The target is an ArnR1-like winged helix-turn-helix domain-containing protein.

Target sequence: MLQLKEKLHLILKCISTDSMAKLKDMDRTLPLIEHLLFHGFIKELQDEYQEKKYEITDKGIKMLKNIEK

Starting nanobody (VHH), numbered sequentially along the chain: QVQLVESGGGSVQAGGSLRLSCAASGNISSLFAMGWFRQGPGKEREGVASILPRAGLTYYTDSVKGRFTISQDNAKNTIYLQMNSLKPEDTAMYFCAGTEDFALDILNPNNFDYWGRGTQVTVSS

A model of the two together, with the target as the first chain:
């Protein structure tokens, strides 16, 4: 099973680079995205009539930098 | 400030089962992570099982996989540890813990801020 650190890294990286298509197994990923939304690491942007968009917050950037050390 | 109160500890023979409860004074879904930790005599405190309450995702140390199950009841603001197929090496003081802050390793006790007083689990051969 992918460890929590590796999963969080992938999600935050994909959001920060606008590469959400690289995320696989969305049914297992969505709960962690909701966790990150609730705790303020990412935020949801206004719908652009295609799909939901997310933006990494300053708190999320700190987390991503800590992961990549 | 979150208060955590463990219960359900006791003595049991090897192969037996126990269920620990940890009641929280606040909404557990607002915590980043909660977990069960244990400390045997003369040993360092170690992670046993942890949960991300909002996501419902669970994590276990290798020595308890398949035997222990962490779960949550949000209505009661409680997490549980179902411990099956207990072994003498599971003997320890078991602690409930929680954190509001991000943690990369939610089985590392140093990443947790709130702690219960612990409940003793003793497994005899």
């Amino acid at each position: 099973m992918l460890q929590l650190k590796e999963k969080l890294h992938l999600i935050l990286k994909c959001i920060s680079t606008d590469s959400m298509a690289k995320l696989k197994d969305m049914d297992r990923t969505l709960p962690l995205i909701e966790h990150l939304l609730f705790h303020g690491f990412i935020k949801e942007l206004q719908d652009e009539y295609q799909e939901k968009k997310y933006e990494i917050t300053d708190k999320g950037i700190k987390m991503l930098k800590n992961i990549e050390k | 400030q979150v208060q955590l109160v463990e219960s359900g500890g006791g003595s049991v023979q090897a192969g037996g089962s126990l269920r620990l409860s940890c009641a929280a004074s606040g909404n557990i879904s607002s915590l980043f992570a909660m977990g069960w930790f244990r400390q045997g005599p003369g040993k360092e405190r170690e992670g046993v099982a942890s949960i991300l309450p909002r996501a419902g995702l669970t994590y276990y140390t290798d020595s308890v996989k398949g035997r222990f199950t962490i779960s949550q009841d949000n209505a009661k603001n409680t997490i549980y540890l179902q411990m099956n197929s207990l072994k003498p090496e599971d003997t320890a003081m078991y602690f409930c813990a929680g954190t509001e802050d991000f943690a990369l390793d939610i089985l590392n006790p140093n990443n947790f801020d709130y702690w219960g007083r612990g409940t003793q689990v003793t497994v005899s051969s």

All structures and binding effects described here, however plausible, are computed rather than measured.

## Round 1: F32T

The binder's F32, in CDR1, lies against target H35, H39 and F41, and its backbone hydrogen-bonds to H35. In the prediction, F32T appears to impair binding. The variant has no reliable pose, probably because threonine is too small to cover the surface under the ring.

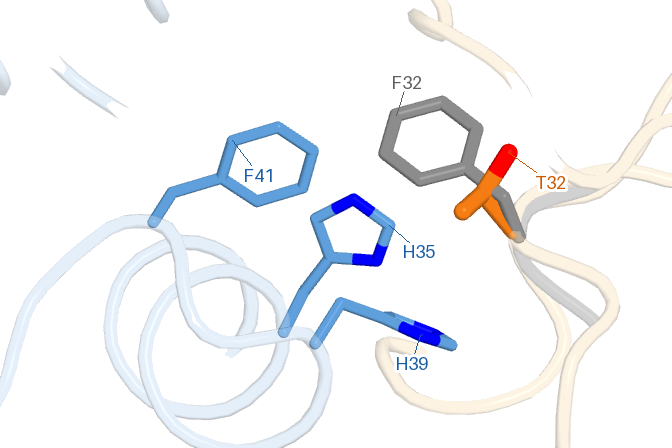
F32T beside target H35, H39 and F41, with the old side chain gray, the new one orange and target residues blue. Each close-up shows one of several predicted models, with close polar atoms joined by dashes; the text follows the consensus of the predictions, so the two can differ.

## Round 2: S30G

S30 in CDR1 only grazes target F38 and H39. Bearing S30G, the binder is predicted to bind about as strongly, and the starting design remains the current lead. Glycine makes the same marginal contacts, suggesting that the hydroxyl contributes little.

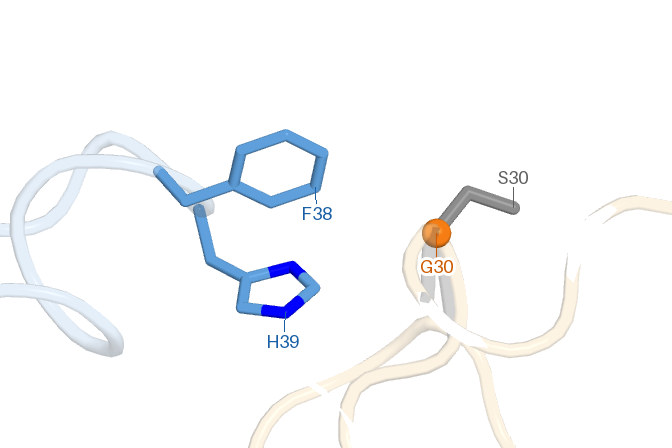
S30G beside target F38 and H39.

## Round 3: F32W

F32W enlarges the binder's ring over target H35, H39 and F41. The predicted effect on affinity is beneficial, and this variant becomes the current lead. Tryptophan keeps those contacts and the backbone hydrogen bond while reaching target L8 and M63, and binder S30 settles against target F38. The indole probably fills this largely hydrophobic site more completely.

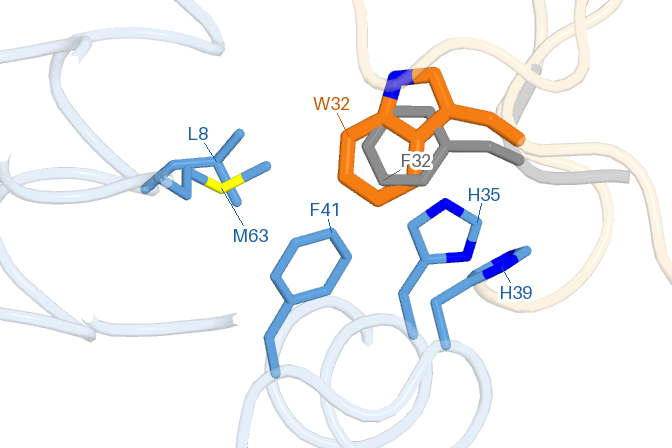
F32W among target L8, H35, H39, F41 and M63.

## Round 4: A55Y

A55 in CDR2 sits against target P31 and H35. The computed result of A55Y is much poorer binding. No dependable pose emerges; a phenol ring probably cannot fit where a methyl group meets the target helix.

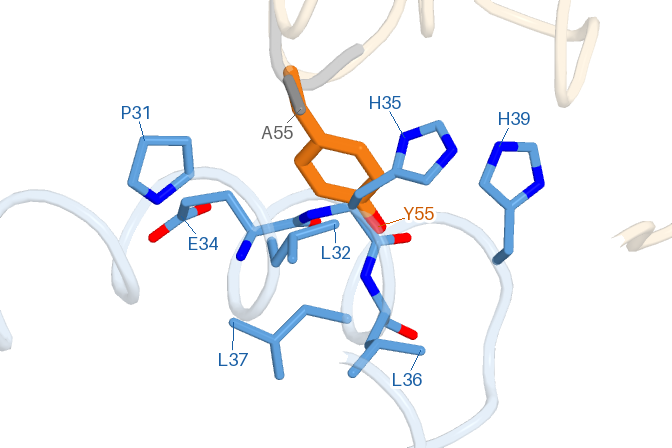
A55Y laid onto the earlier design's pose, near target P31, L32, E34 and H35.

## Round 5: A55W

A55W puts an indole in place of the same methyl group beside target P31 and H35. When modelled, it hurts binding severely. The binder again cannot be placed with confidence, consistent with a shortage of room.

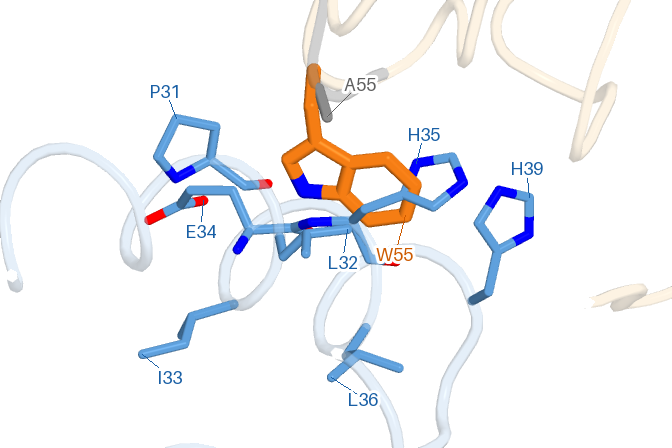
A55W laid onto the earlier design's pose, near target P31, L32, E34 and H35.

## Round 6: L57I

Consider L57I, at a CDR2 residue resting on target L32. Relative to the current lead, predicted affinity is essentially unchanged, so leucine stays. Isoleucine also meets L32, suggesting that either aliphatic shape serves.

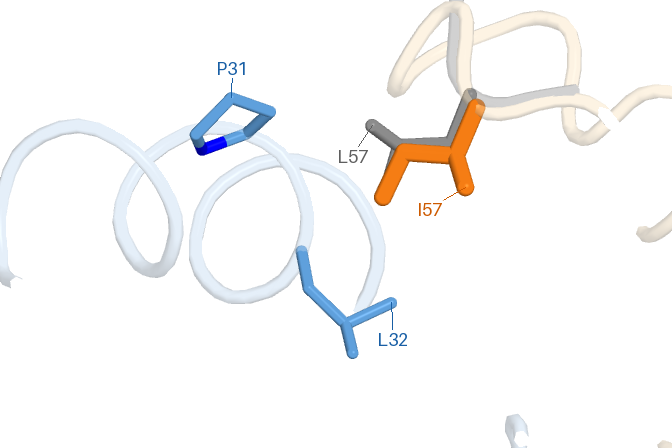
L57I beside target P31 and L32.

## Round 7: A55D

A55D introduces a charge where the binder's alanine meets target P31 and H35. It appears to impair modelled binding greatly, and the pose is uncertain. Aspartate is much smaller than the rings tried here, so the cost of burying a carboxylate may add to any crowding.

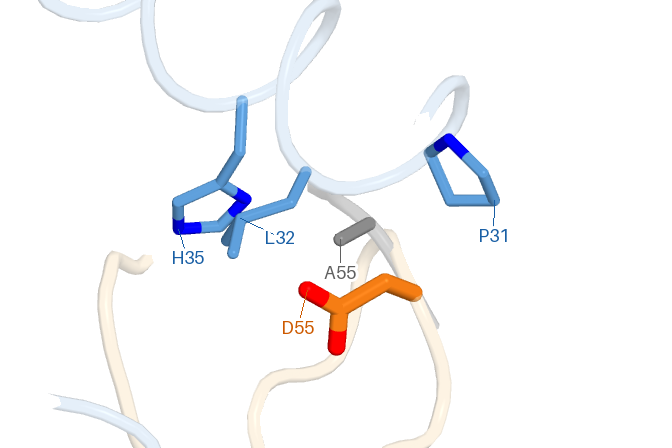
A55D beside target P31, L32 and H35.

## Round 8: L31R

In the current lead, L31 of CDR1 only brushes target H35 and H39. With L31R, the binder is expected to bind with similar strength, and the replacement is not kept. R31 makes a backbone hydrogen bond to H39, and binder Y59 gains contact with target M1. A backbone bond needs no particular side chain, which may explain why arginine offers no advantage.

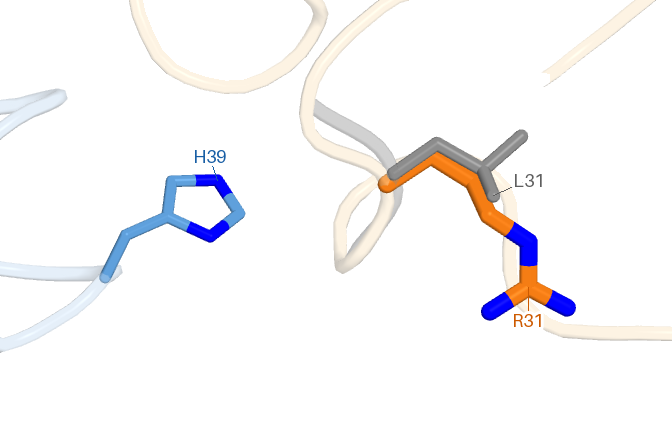
L31R beside target H39.

## Round 9: Y59A

Y59A removes a CDR2 ring that leans on target L4. The computed effect on affinity is detrimental. Alanine makes no stable contact, and three other binder contacts disappear: W32 with target M63, A55 with P31, and L57 with L32. Although A55 picks up target L32, the losses suggest that tyrosine helps orient the binder.

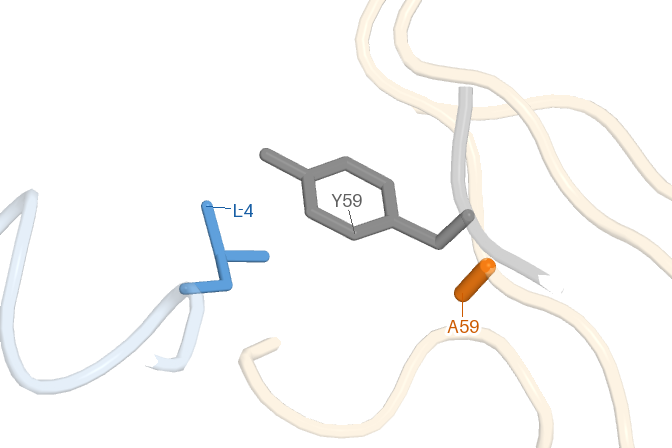
Y59A beside target L4.

## Round 10: L52P

L52 in CDR2 spans target L4 and H35. For L52P, the prediction comes down to poorer binding. No trustworthy pose is found; proline may both remove hydrophobic contact and distort the start of the loop.

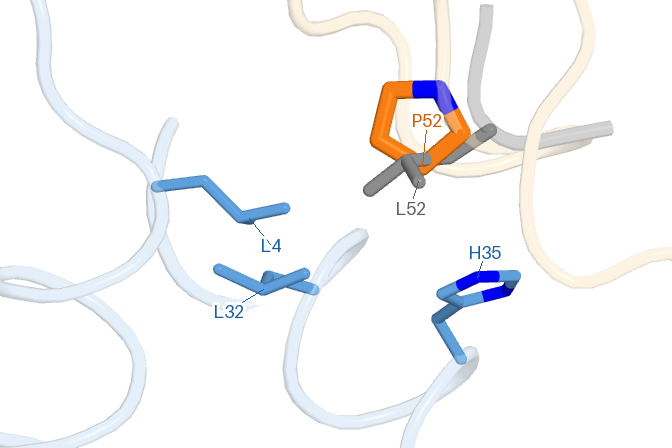
L52P beside target L4, L32 and H35.

## Round 11: R54E

R54 in CDR2 lies along target H35 and F38; its initial salt bridge to target E34 is absent in the current lead. Evaluated computationally, R54E hurts binding. Glutamate keeps both contacts and binder A55 gains a backbone hydrogen bond to H35, but binder S30 and W32 lose their packing against target F38 and M63, respectively. Repulsion from nearby E34 is a plausible cause.

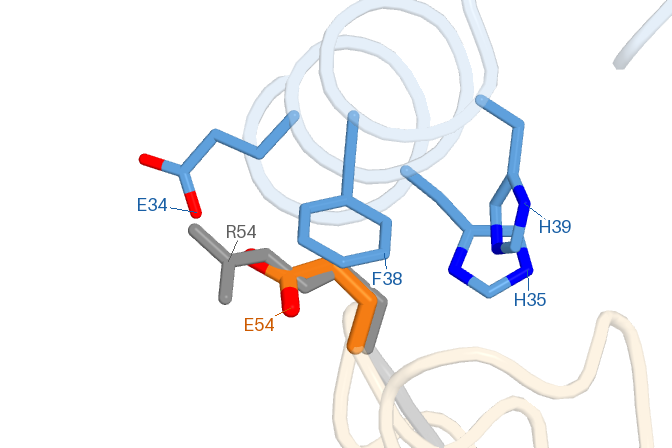
R54E beside target E34, H35, F38 and H39.

## Round 12: L57R

Consider L57R, which replaces the binder leucine touching target L32. Predicted affinity falls far below that of the current lead. The variant lacks a convincing pose, perhaps because a long, charged side chain suits this hydrophobic contact poorly.

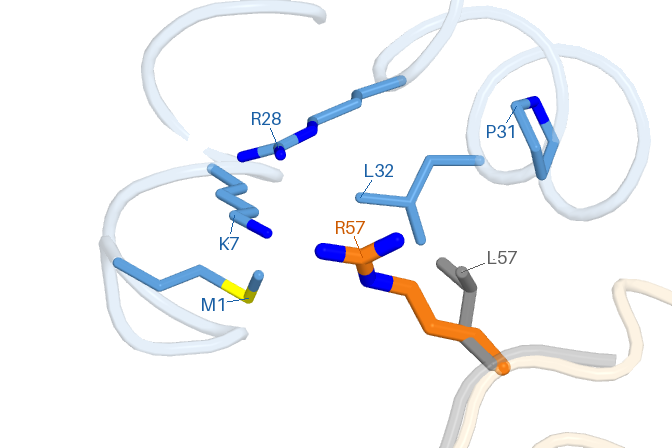
L57R laid onto the earlier design's pose, near target M1, K7, R28, P31 and L32.

## Round 13: L104I

L104 in CDR3 contacts target K5 and I67. L104I appears to have no appreciable effect on predicted binding, and leucine is retained. Isoleucine keeps both partners, so it probably does the same job. Binder Y59, I106 and L107 also gain contact with target M1, without evident benefit.

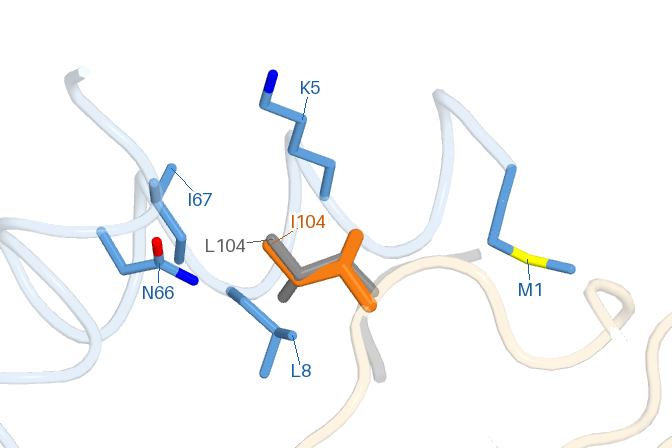
L104I among target M1, K5, L8, N66 and I67.

## Round 14: W32Y

The binder's W32 covers target L8, H35, H39, F41 and M63, with a backbone hydrogen bond to H35. Bearing W32Y, the binder is predicted to bind far less strongly, and its placement is unresolved. Because phenylalanine supports a bound pose, size alone seems an incomplete explanation; the tyrosine hydroxyl may be unwelcome among nonpolar residues.

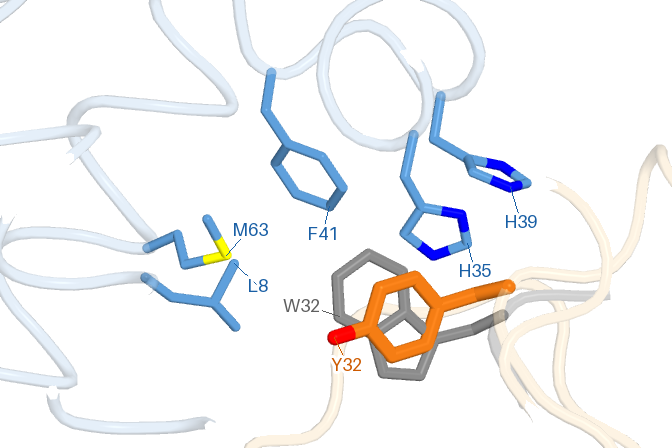
W32Y among target L8, H35, H39, F41 and M63.

## Round 15: L57K

L57K substitutes lysine for the binder leucine on target L32. The expected effect on affinity is strongly detrimental, with no reliable pose. As with arginine, the charge probably disrupts a nonpolar contact, and target K7 and R28 may repel it.

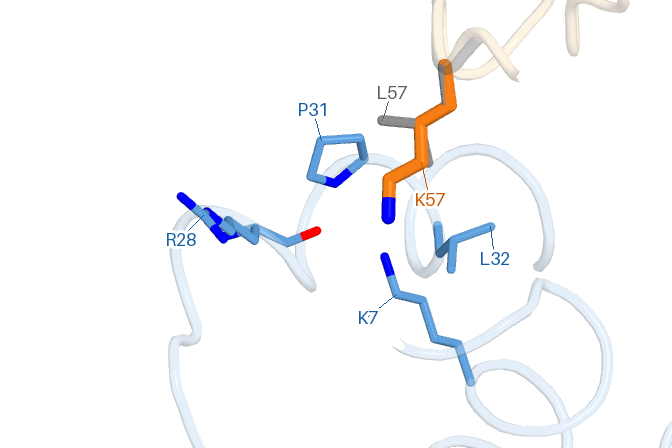
L57K laid onto the earlier design's pose, near target K7, R28, P31 and L32.

## Round 16: A103P

A103 in CDR3 scarcely reaches target L4. The net prediction for A103P is improved binding, and it joins F32W in the current lead. Proline has no persistent target contact, so contacts do not explain the gain. It may stiffen CDR3 in a shape suited to binding.

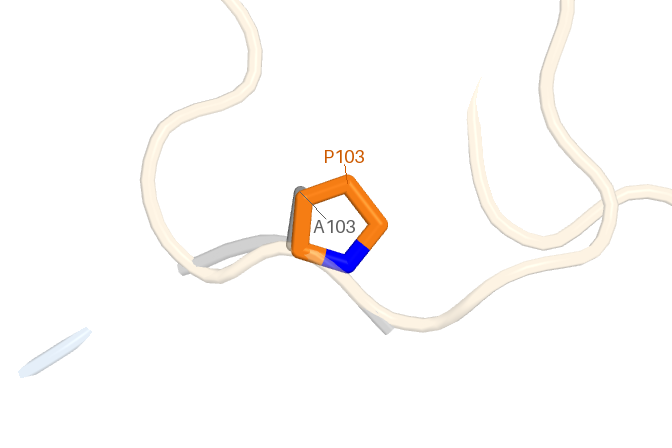
A103P, with no target residue close enough to be drawn.

## Round 17: F102L

In the current lead, F102 of CDR3 rests against target H39, F41 and K59. On evaluation, F102L greatly hurts predicted binding. Leucine keeps F41 and K59 but loses H39, suggesting that this site needs the reach and flat face of a ring.

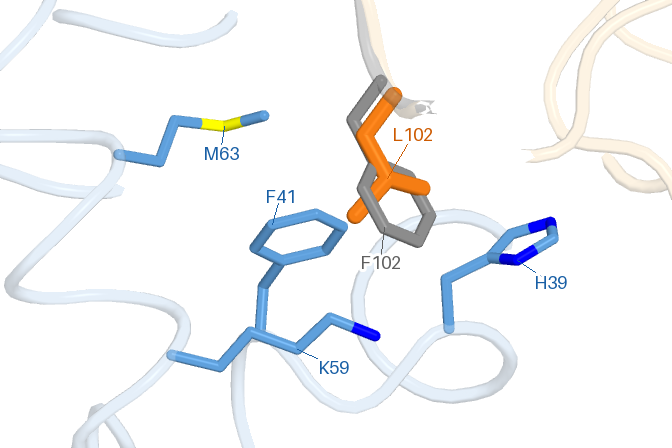
F102L among target H39, F41, K59 and M63.

## Round 18: R54V

Consider R54V, at the binder arginine lying along target H35 and F38. Predicted affinity rises relative to the current lead, and the replacement is carried forward. Valine contacts target E34 as well as H35 and F38, and binder A55 gains a backbone hydrogen bond to H35. Binder S30 and L52 lose their packing against target F38 and L4, respectively. A compact, uncharged side chain may let CDR2 sit more snugly on the helix.

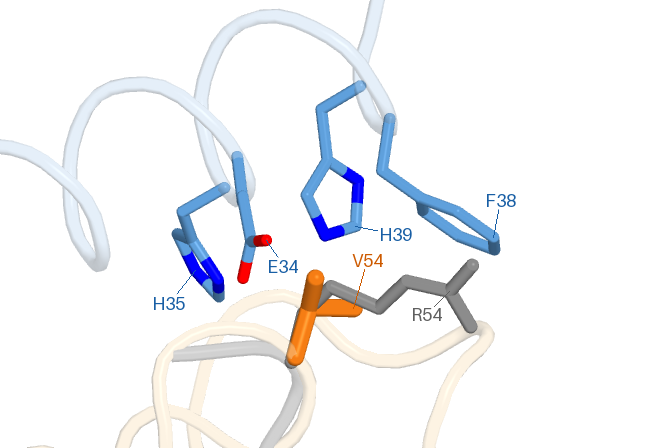
R54V beside target E34, H35, F38 and H39.

## Round 19: V54F

The binder's V54 touches target E34, H35 and F38. V54F appears to impair modelled binding, so valine stays. Phenylalanine meets the same residues, leaving the decline unexplained by contacts, though its bulk may fit less comfortably.

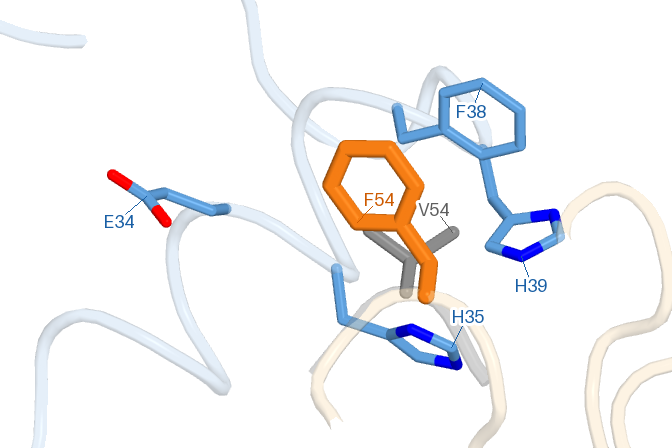
V54F beside target E34, H35, F38 and H39.

## The final design and the target's preferences

The best design carries F32W, R54V and A103P. It is predicted to bind far better than the starting nanobody, and its interface is modelled with confidence.

Final sequence: QVQLVESGGGSVQAGGSLRLSCAASGNISSLWAMGWFRQGPGKEREGVASILPVAGLTYYTDSVKGRFTISQDNAKNTIYLQMNSLKPEDTAMYFCAGTEDFPLDILNPNNFDYWGRGTQVTVSS

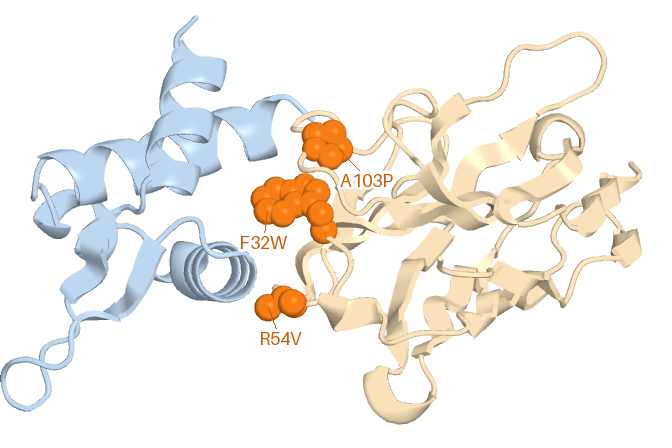
The final complex, with the target pale blue, the binder pale orange and the side chains changed by F32W, R54V and A103P as orange spheres.

The predictions favor a largely hydrophobic binder face, with two aromatic residues around target H39 and F41. At binder position 32, tryptophan does better than phenylalanine, while threonine and tyrosine are disfavored. At 102, phenylalanine is strongly preferred to leucine.

Along the target helix from P31 to F38, they favor compact, nonpolar CDR2 side chains: valine at 54, alanine at 55, and leucine or isoleucine at 57. Binder L52 and Y59 are worth retaining against target H35 and L4, respectively. In CDR3, proline is favored at 103, possibly for loop shape, and either leucine or isoleucine serves at 104. Peripheral positions 30 and 31 tolerate the replacements tried.

The changes to avoid, by these predictions, are aromatic bulk or negative charge at binder positions 54 and 55, positive charge at 57, proline at 52, and truncation of Y59 to alanine.